Designing a minibinder for a nuclear transport factor 2 family protein

A tyrosine in a loop is the most distinctive residue of this site on a nuclear transport factor 2 family protein from Alteromonadaceae. Around it lie a helix bearing leucines and a methionine, a stretch of strand, and loops that mix hydrophobic and charged side chains.

The target sequence: MIDRPVTLPTQLNALVSKSLNLCELMLPVCDVFYPFAAIYENGRIGCIFADESGTKKRESQLIEQLQWRIIDTTTDTNSYSVLVYAAAVNTQDSKTVDAIAIATTTPNHEERLILYPYYRVDGKVVISPPIDTVTR

The starting design, a minibinder of 76 residues: NIKDFAKGFDKKERMLLFLIITLQTSEDKEEARNIIRYIKKNFSEEKVDRFFKVVSENGFIYFPSIEDFVEKFENQ

Co-folded model of the target and the binder:
């Protein structure tokens, strides 16, 4: 059986590209990965950052906050979204590599998780090709 | 250089630096509004004003205050 890779809709490709650009800006400046979301709606991309006001929050709480913010911010029917957060992947050498997780959602509520391993070289961030977690 | 500049700041200040720089590259009004809303919710007005001035004086952003940015952006 021959499976073809599922390509992302143009709207999701735009969201992923924007998200990776933001990560390239954030990672050299910030010690800690700050989760964020991005929404493609009506031909526009808007970013939403997690609210850290008040008490200290764990990353999982920020991610949950962002999931609710996406729901509250979308106007209904034709939005695409991504949720971007820190992850790790295990290599075949039993080492853990830092990764950017991009959880995508389509208007039909189809969900995918795409992982971008990254590493730091000479103060720059180098983002590797993605690992798509969609099962064939 | 931005990395060395950022070393003098705590965790939240580094996030503020990132947001301010992102604001400069934003091409979407809704994104800019979300960033501004986040900044105003999470940082005092006094801290934001001083931080914008310092970052602008060091050449990392084009506009000297959040109000200057908003005025230019909202007048379209």
């Amino acid at each position: 059986m021959i499976d073809r890779p599922v390509t992302l809709p143009t709207q999701l490709n735009a969201l992923v590209s924007k998200s990776l650009n933001l990560c390239e800006l954030m990672l050299p400046v910030c010690d800690v990965f700050y989760p964020f979301a991005a929404i493609y709606e009506n031909g526009r991309i808007g970013c939403i950052f997690a609210d850290e006001s008040g008490t200290k929050k764990r990353e999982s709480q920020l991610i949950e906050q962002l999931q609710w913010r996406i729901i509250d911010t979308t106007t209904d029917t034709n939005s695409y979204s991504v949720l971007v957060y820190a992850a790790a992947v295990n290599t075949q050498d039993s080492k853990t590599v830092d990764a950017i997780a991009i959880a995508t959602t389509t208007p039909n509520h189809e969900e995918r998780l795409i992982l971008y391993p990254y590493y730091r070289v000479d103060g720059k961030v180098v983002i590797s090709p993605p690992i798509d977690t969609v099962t064939r | 250089n931005i990395k060395d500049f950022a070393k003098g700041f705590d965790k939240k200040e580094r996030m503020l630096l990132f947001l301010i720089i992102t604001l400069q590259t934003s091409e979407d009004k809704e994104e800019a509004r979300n960033i501004i809303r986040y900044i105003k919710k999470n940082f005092s007005e006094e801290k934001v004003d001083r931080f914008f001035k310092v970052v602008s004086e060091n050449g990392f952003i084009y506009f000297p205050s959040i109000e200057d940015f908003v005025e230019k952006f909202e007048n379209q």

Every structure and binding outcome here comes from prediction, and none has been measured. Each candidate makes its changes in the current lead, the best binder so far.

The first candidate changes Phe18 to Leu in the binder's second helix and Lys29 to Arg in its third. The starting design has no reliable placement on the target, so neither residue has known contacts. Can this candidate out-bind it? No, it is predicted to fall short. Its own placement is also uncertain, which leaves the decline unexplained.

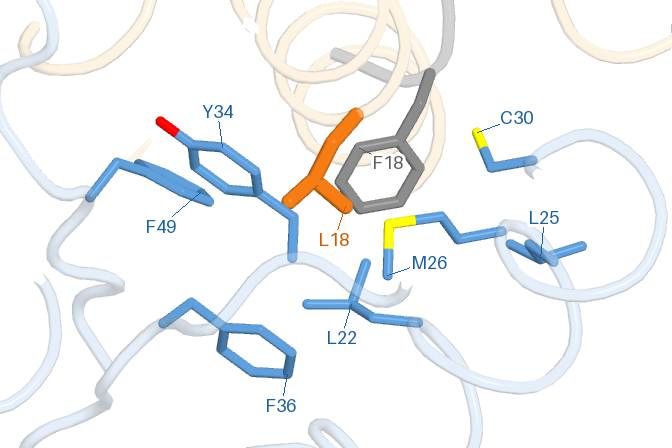
Phe18 to Leu, with the old side chain gray, the new one orange, and target residues including Met26, Tyr34 and Phe49 blue. The close-ups each come from a single predicted structure, whose polar contacts are dashed; some don't hold up in repeat predictions, and the text doesn't count them.

Suppose Ile2, in the binder's first helix and without an established partner, changes to Val. What happens to binding? It probably weakens. Valine is one carbon smaller, but with the complex still unresolved, no contact accounts for the loss.

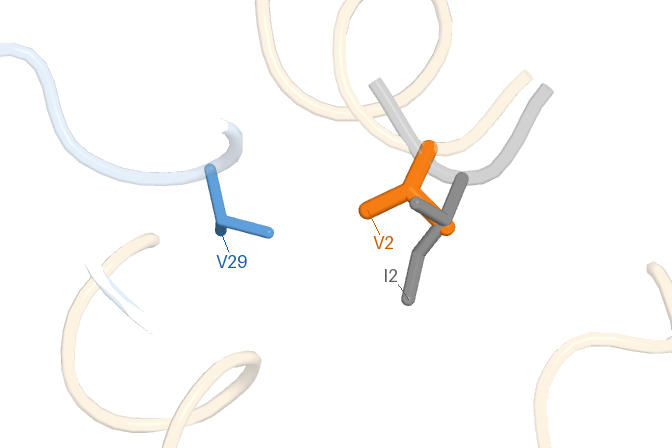
Ile2 to Val, shown with target Val29.

Is changing Met15 to Phe and Leu17 to Glu, both in the second helix and both without known contacts, likely to harm binding? Yes, it likely does. Again no trustworthy arrangement emerges to explain why, and the starting design remains the current lead.

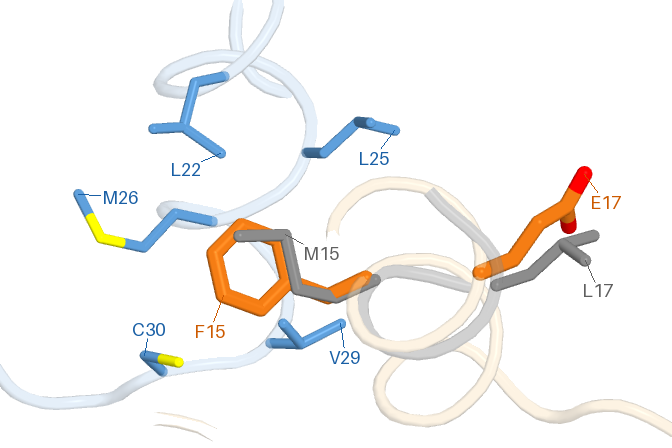
Met15 to Phe and Leu17 to Glu, with the old binder laid onto the new pose beside target Leu25, Met26 and Val29.

Next, Thr22 changes to Ala in the second helix and Ser26 to Ile in the following loop, neither having a defined partner. Is this a stronger binder or a weaker one? A stronger one, by prediction, and it becomes the current lead. Binder Ala22 grazes target Leu22 and Leu25, while binder Ile26 just reaches target Lys18. Alanine favors helices and may suit the leucines better than a polar threonine, but neither change is tested alone.

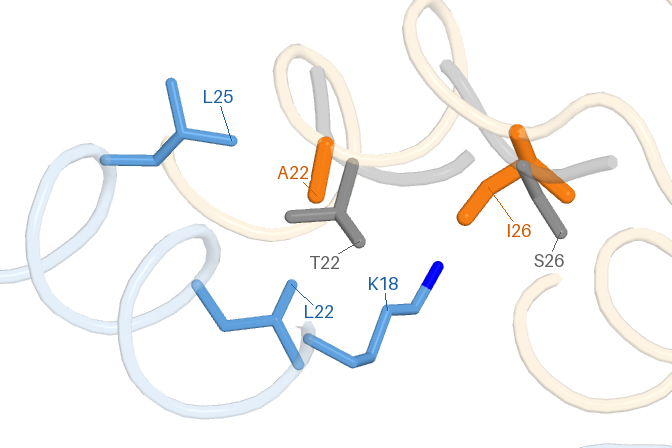
Thr22 to Ala and Ser26 to Ile, with target Lys18, Leu22 and Leu25.

In the binder's second helix, Lys11 rests on target Val32, makes a backbone hydrogen bond to Tyr34 and lies near the like-charged Lys56. Binder Lys12 hydrogen-bonds to the backbone of target Glu52. Can a candidate changing Lys11 to Arg and Lys12 to Gln out-bind the current lead? Yes, it is predicted to, and both changes are kept. Arg11 retains the backbone bond, lies against Tyr34 and forms a salt bridge with Glu52, though Lys56 is still close. Gln12 only brushes Tyr34 and Glu52. Arginine's broad, charged tip may help by serving an aromatic and an acidic neighbor at once.

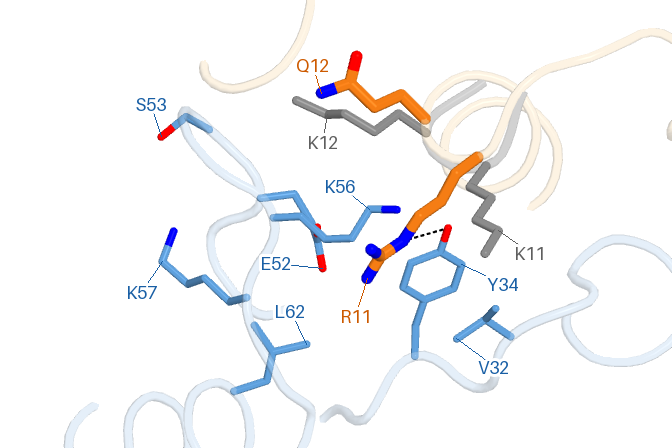
Lys11 to Arg and Lys12 to Gln, with target Val32, Tyr34, Glu52 and Lys56.

Suppose Glu30, a third-helix residue in faint contact with target Arg44, changes to Lys. What happens to binding? It probably weakens sharply, and the change is dropped. The binder can no longer be placed with confidence. Repulsion is a plausible cause, since a positive charge replaces a negative one near the arginine.

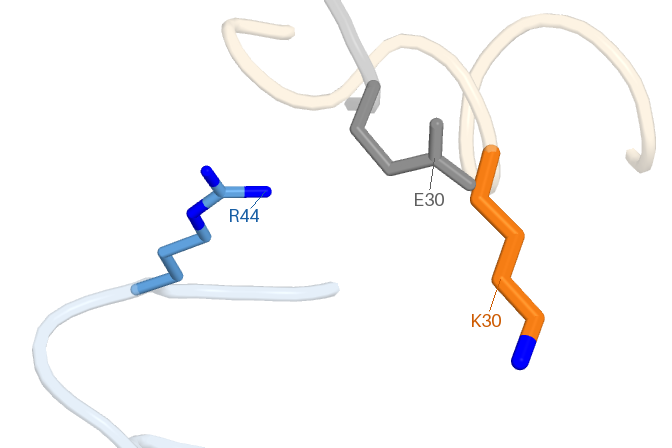
Glu30 to Lys, shown with target Arg44.

In the second helix, binder Arg14 touches target Cys30 and forms a salt bridge with Asp31, while binder Phe18 sits among target Leu22, Leu25, Met26 and Phe49. In the third, Tyr38 contacts target Phe49 and Ala50, bonding to the latter's backbone. Is changing Arg14 to Lys, Phe18 to Gln and Tyr38 to His likely to be harmful? No, it is likely beneficial, and all three carry forward.

Lys14 keeps the Cys30 contact and the bridge and adds target Tyr34, while His38 keeps Phe49 and the backbone bond. Gln18 meets target Met26, Phe33 and Tyr34 and hydrogen-bonds to the Tyr34 backbone, which a phenylalanine side chain cannot do. Elsewhere, binder Ala6 gains a backbone bond to target Val29, and some hydrophobic contacts disappear. The new polar bonds may fix the binder's position more precisely, though no change can take sole credit.

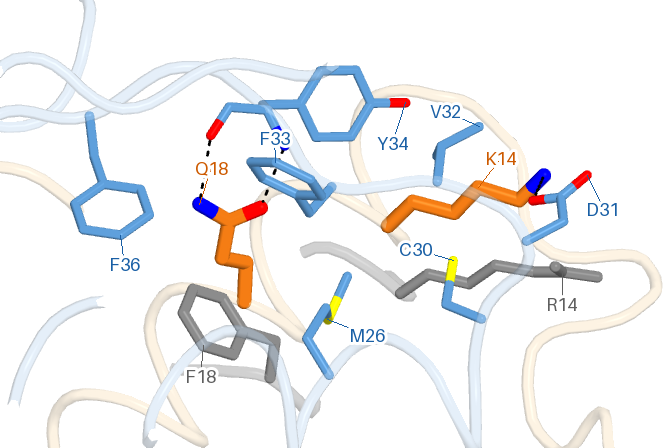
Phe18 to Gln and Arg14 to Lys, with target Met26, Cys30, Asp31 and Tyr34.

Binder Tyr62 lies in a loop and has no lasting contact with the target. Does changing Tyr62 to Asp give a stronger binder or a weaker one? A stronger one is predicted, and it becomes the current lead. Asp62 also stays clear of the target, so the effect is presumably indirect. Binder Ile2 now reaches target Pro28, and binder His38 and Asn42 engage target Asp51, Asn42 through a hydrogen bond.

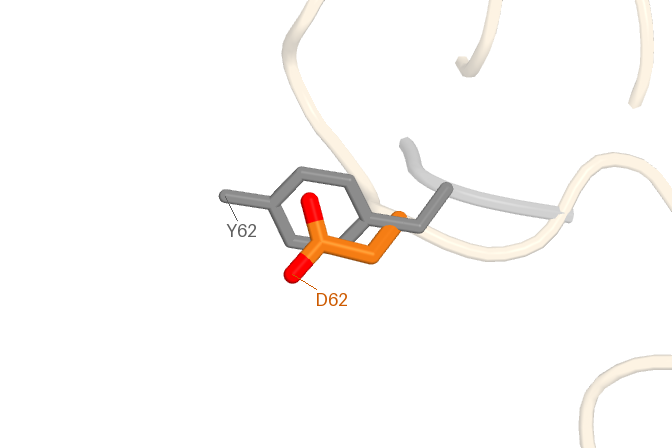
Tyr62 to Asp, with no target residue near enough to draw.

Binder Met15 lies against target Tyr34 and Glu52, Lys41 in the third helix pairs with target Asp51, and Phe60 in a binder loop leans on target Val29. Can changing Met15 to Phe, Lys41 to Glu and Phe60 to Asn beat the current lead? No, predicted binding falls far short. Phe15 adds target Phe49 and Ala50, but Glu41 and Asn60 lose their partners, and the first helix gives up contacts with target Pro28 and Val29. An acid facing Asp51 and a polar group facing Val29 both seem poor matches, although the bulkier Phe15 could also contribute.

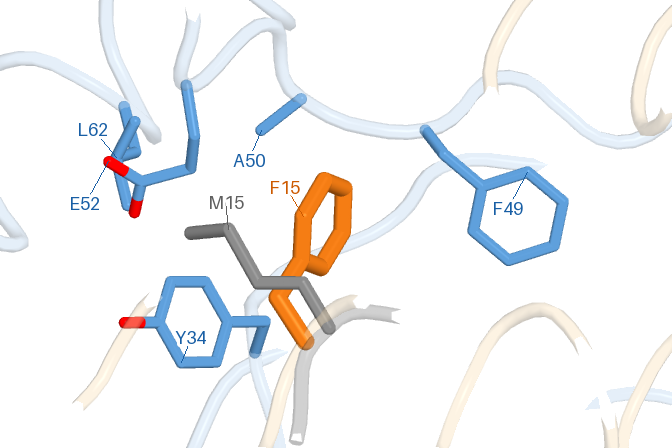
Met15 to Phe, with target Tyr34, Phe49, Ala50 and Glu52.

Suppose Arg11 changes to Met, Ile21 to Leu and Ile26 to Gln. Arg11 currently touches target Tyr34 and Lys56, bridges to Glu52 and bonds to the Lys57 backbone. Ile21, in the second helix, covers target Leu22, Leu25 and Met26, and Ile26 skims target Lys18. What happens to binding? Probably very little, so the current lead stays. Met11 touches Tyr34 and Lys57, Leu21 keeps Leu25 and Met26, and Gln26 makes only glancing contacts. Losing the salt bridge may be offset by removing a positive charge near Lys56.

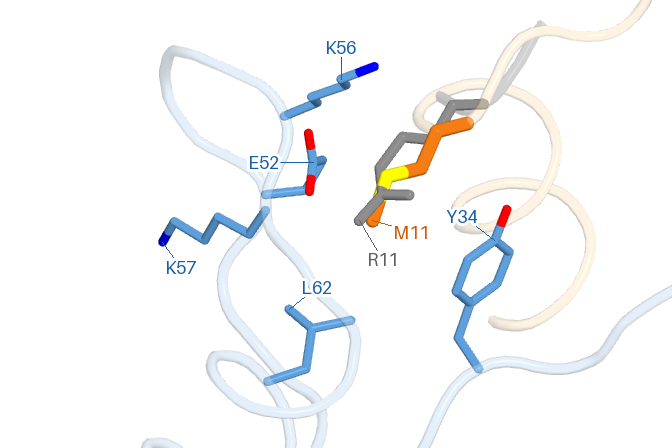
Arg11 to Met, with target Tyr34, Glu52, Lys56 and Lys57.

Ala6, in the binder's first helix, touches target Cys30 and bonds backbone to backbone with Val29. Binder Gln18 bonds to target Tyr34, and binder Lys41 pairs with target Asp51. Is changing Ala6 to Trp, Gln18 to Tyr and Lys41 to Met likely to hurt binding? Yes, likely severely, and the candidate is set aside. No dependable complex remains to inspect. Large rings may crowd places where the binder closely approaches the target's backbone, but the three effects cannot be separated.

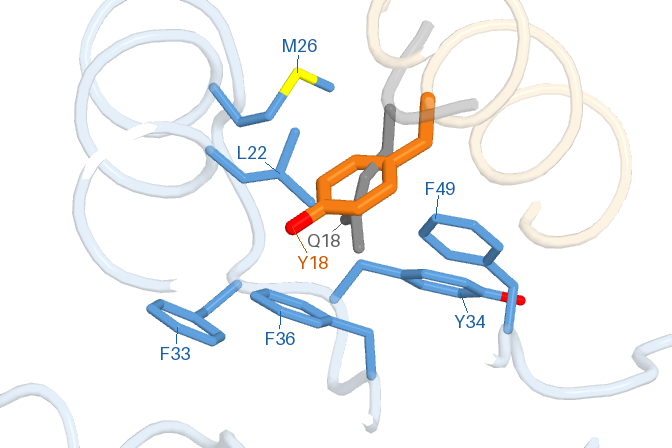
Gln18 to Tyr, with target Met26, Phe33, Tyr34 and Phe49.

Along the second helix, Leu19 touches target Phe49, Ile21 covers target Leu22, Leu25 and Met26, and Thr25 only grazes target Lys18, Asn21 and Leu25. Does changing Leu19 to Ala, Ile21 to Leu and Thr25 to Val make a stronger binder or a weaker one? A stronger one, as modelled, and it takes over as the current lead. Ala19 still reaches Phe49, and Leu21 holds Leu25 and Met26. Val25 settles against target Lys18, Asn21 and Leu22, with a backbone hydrogen bond to Lys18, while binder Ile26 gains target Ile45, Gly46 and Cys47. Less bulk at binder position 19 and a nonpolar side chain at 25 may together let the helix sit closer.

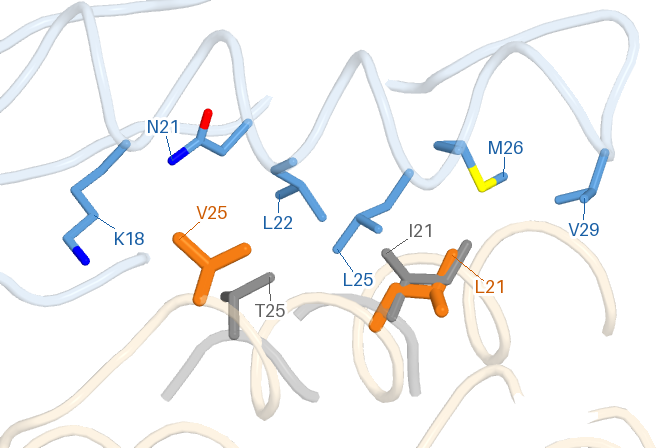
Ile21 to Leu and Thr25 to Val, with target Lys18, Asn21, Leu22, Leu25 and Met26.

Binder Phe60 rests on target Val29, whereas Phe51 in the fourth helix and Phe63 in a binder loop have no regular target partner. Can changing Phe51 to Val, Phe60 to Leu and Phe63 to Tyr outdo the current lead? No, the prediction is a tie, and none is kept. Leu60 still meets Val29, which suggests that this contact needs no aromatic ring. The other two stay off the interface, and binder Ala6 loses its backbone bond without an evident net cost.

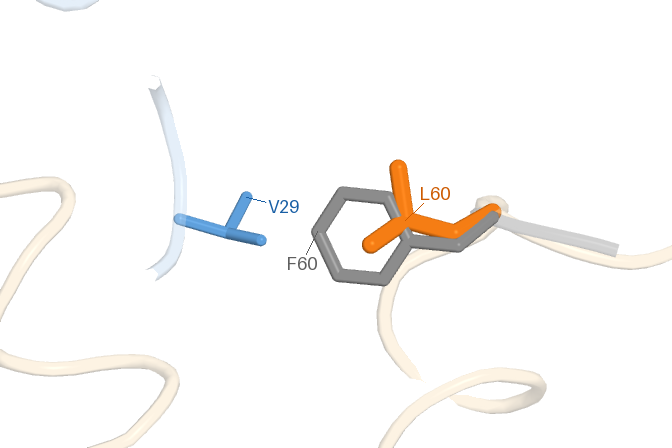
Phe60 to Leu, shown with target Val29.

Suppose Arg11 changes to Lys, Lys14 to Tyr and Gln18 to Val. All three touch target Tyr34, with Arg11 bridging to target Glu52, Lys14 bridging to target Asp31, and Gln18 bonding to the Tyr34 backbone. What happens to binding? It probably weakens greatly, so the current lead stands. Both salt bridges and the glutamine's bond vanish, and binder Phe5 and Ala6 lose their contacts. Tyr14 touches target Cys30 and Val32, and Val18 meets target Leu22, Met26, Tyr34 and Phe49, but this packing apparently cannot replace the polar network.

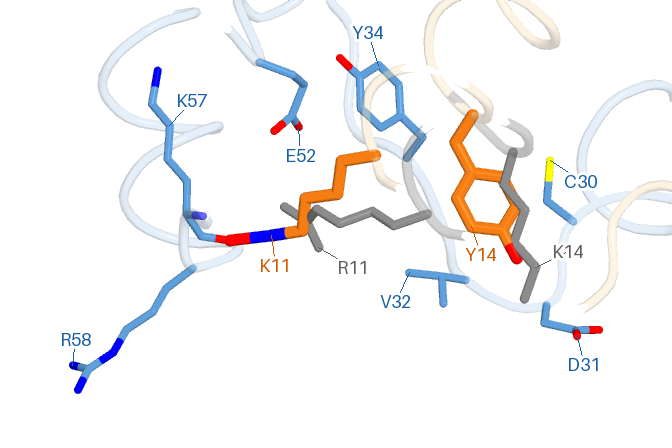
Arg11 to Lys and Lys14 to Tyr, with target Asp31, Tyr34, Glu52 and Lys57.

On the binder's third helix, Ile35 and His38 touch target Phe49, while His38 hydrogen-bonds to target Asp51 and Lys41 forms a salt bridge with it. Is changing Ile35 to Met, His38 to Trp and Lys41 to Asn likely to be harmful? No, it is likely neutral, and the current lead is retained. Met35 keeps Phe49, and Trp38 keeps both partners while adding a bond to the backbone of target Ala50. That gain may balance the bridge that Asn41 gives up.

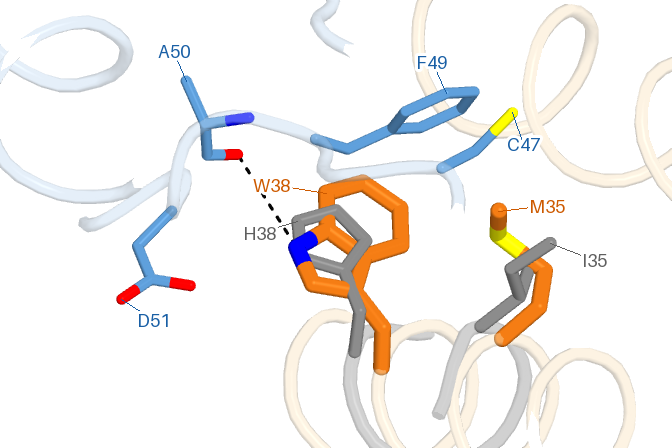
His38 to Trp and Ile35 to Met, with target Phe49, Ala50 and Asp51.

Pro64 sits in a binder loop without any persistent target contact. Does changing Pro64 to Glu yield a stronger binder or a weaker one? Neither, as it is expected to bind equivalently, and the change is not adopted. Glu64 finds no partner either, which probably explains the tie.

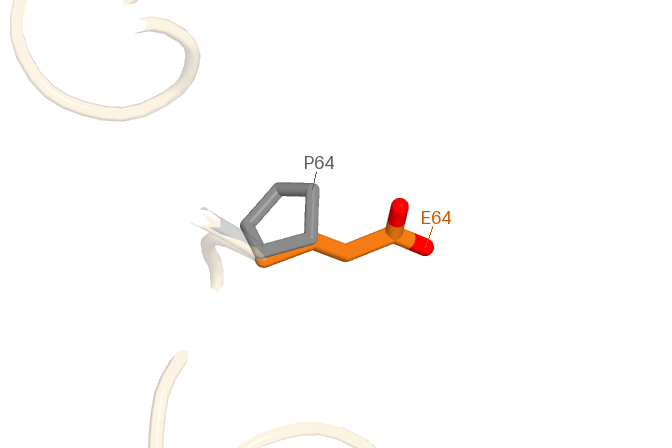
Pro64 to Glu, with no target residue close enough to show.

Binder Phe5, in the first helix, lies on target Val29, Gln24 in the second brushes target Leu25, and Lys41 pairs with target Asp51. Can changing Phe5 to Val, Gln24 to Asn and Lys41 to Arg beat the current lead? No, they tie in predicted binding. The shorter Val5 and Asn24 lose touch with the target, while Arg41 keeps the bridge but approaches the like-charged target Arg69. Binder Lys14 also loses its salt bridge, and Ala6 its backbone bond. The contacts do not explain why these losses cost so little.

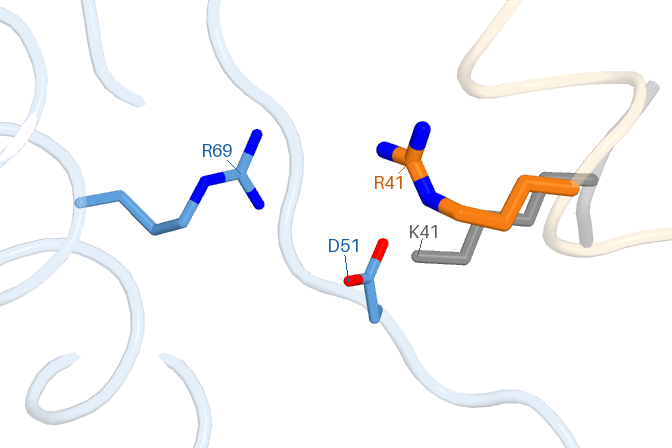
Lys41 to Arg, with target Asp51 and Arg69.

The best design is therefore the candidate that changes Leu19 to Ala, Ile21 to Leu and Thr25 to Val, and inherits Arg11, Gln12, Lys14, Gln18, Ala22, Ile26, His38 and Asp62. Its interface is confidently modelled, and it is predicted to bind far better than the starting design.

Its sequence: NIKDFAKGFDRQEKMLLQAILALQVIEDKEEARNIIRHIKKNFSEEKVDRFFKVVSENGFIDFPSIEDFVEKFENQ

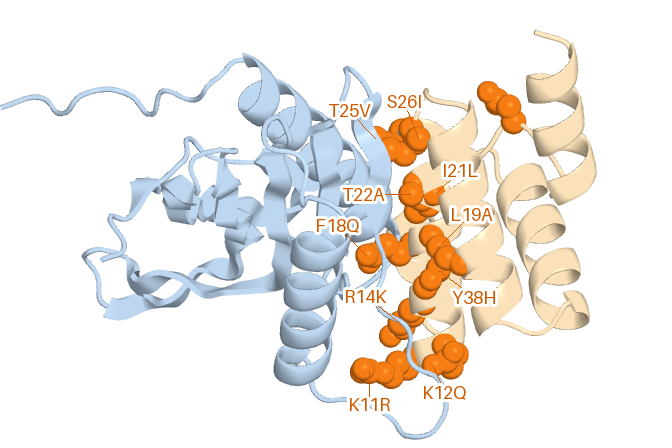
The whole final complex, with the target pale blue, the binder pale orange, and side chains that differ from the start as orange spheres.

The predictions favor a binder whose second helix carries most of the interface. Around target Tyr34 they favor long polar side chains, with binder Gln18 bonding to its backbone and binder Arg11 and Lys14 pairing with target Glu52 and Asp31. Either bridge can disappear in a tie, but the candidate losing all three interactions fares much worse. Farther along, they favor small or aliphatic residues at binder positions 19, 21, 22, 25 and 26, facing target Leu22, Leu25, Met26, Phe49 and the strand around Gly46.

On the flanks, the favored designs cover target Phe49 with a hydrophobic residue at binder position 35 and a hydrogen-bonding ring at 38, offer polar partners to target Asp51, and meet target Val29 with the first helix and a hydrophobic residue at 60. Binder Glu27 and Asp28 complement target Lys18 and Arg44. The clearest thing to avoid is a positive charge at binder position 30. With less certainty, because they are tested only alongside other changes, the predictions also disfavor large rings at binder positions 6, 15 and 18, an acid at 41 and a polar side chain at 60.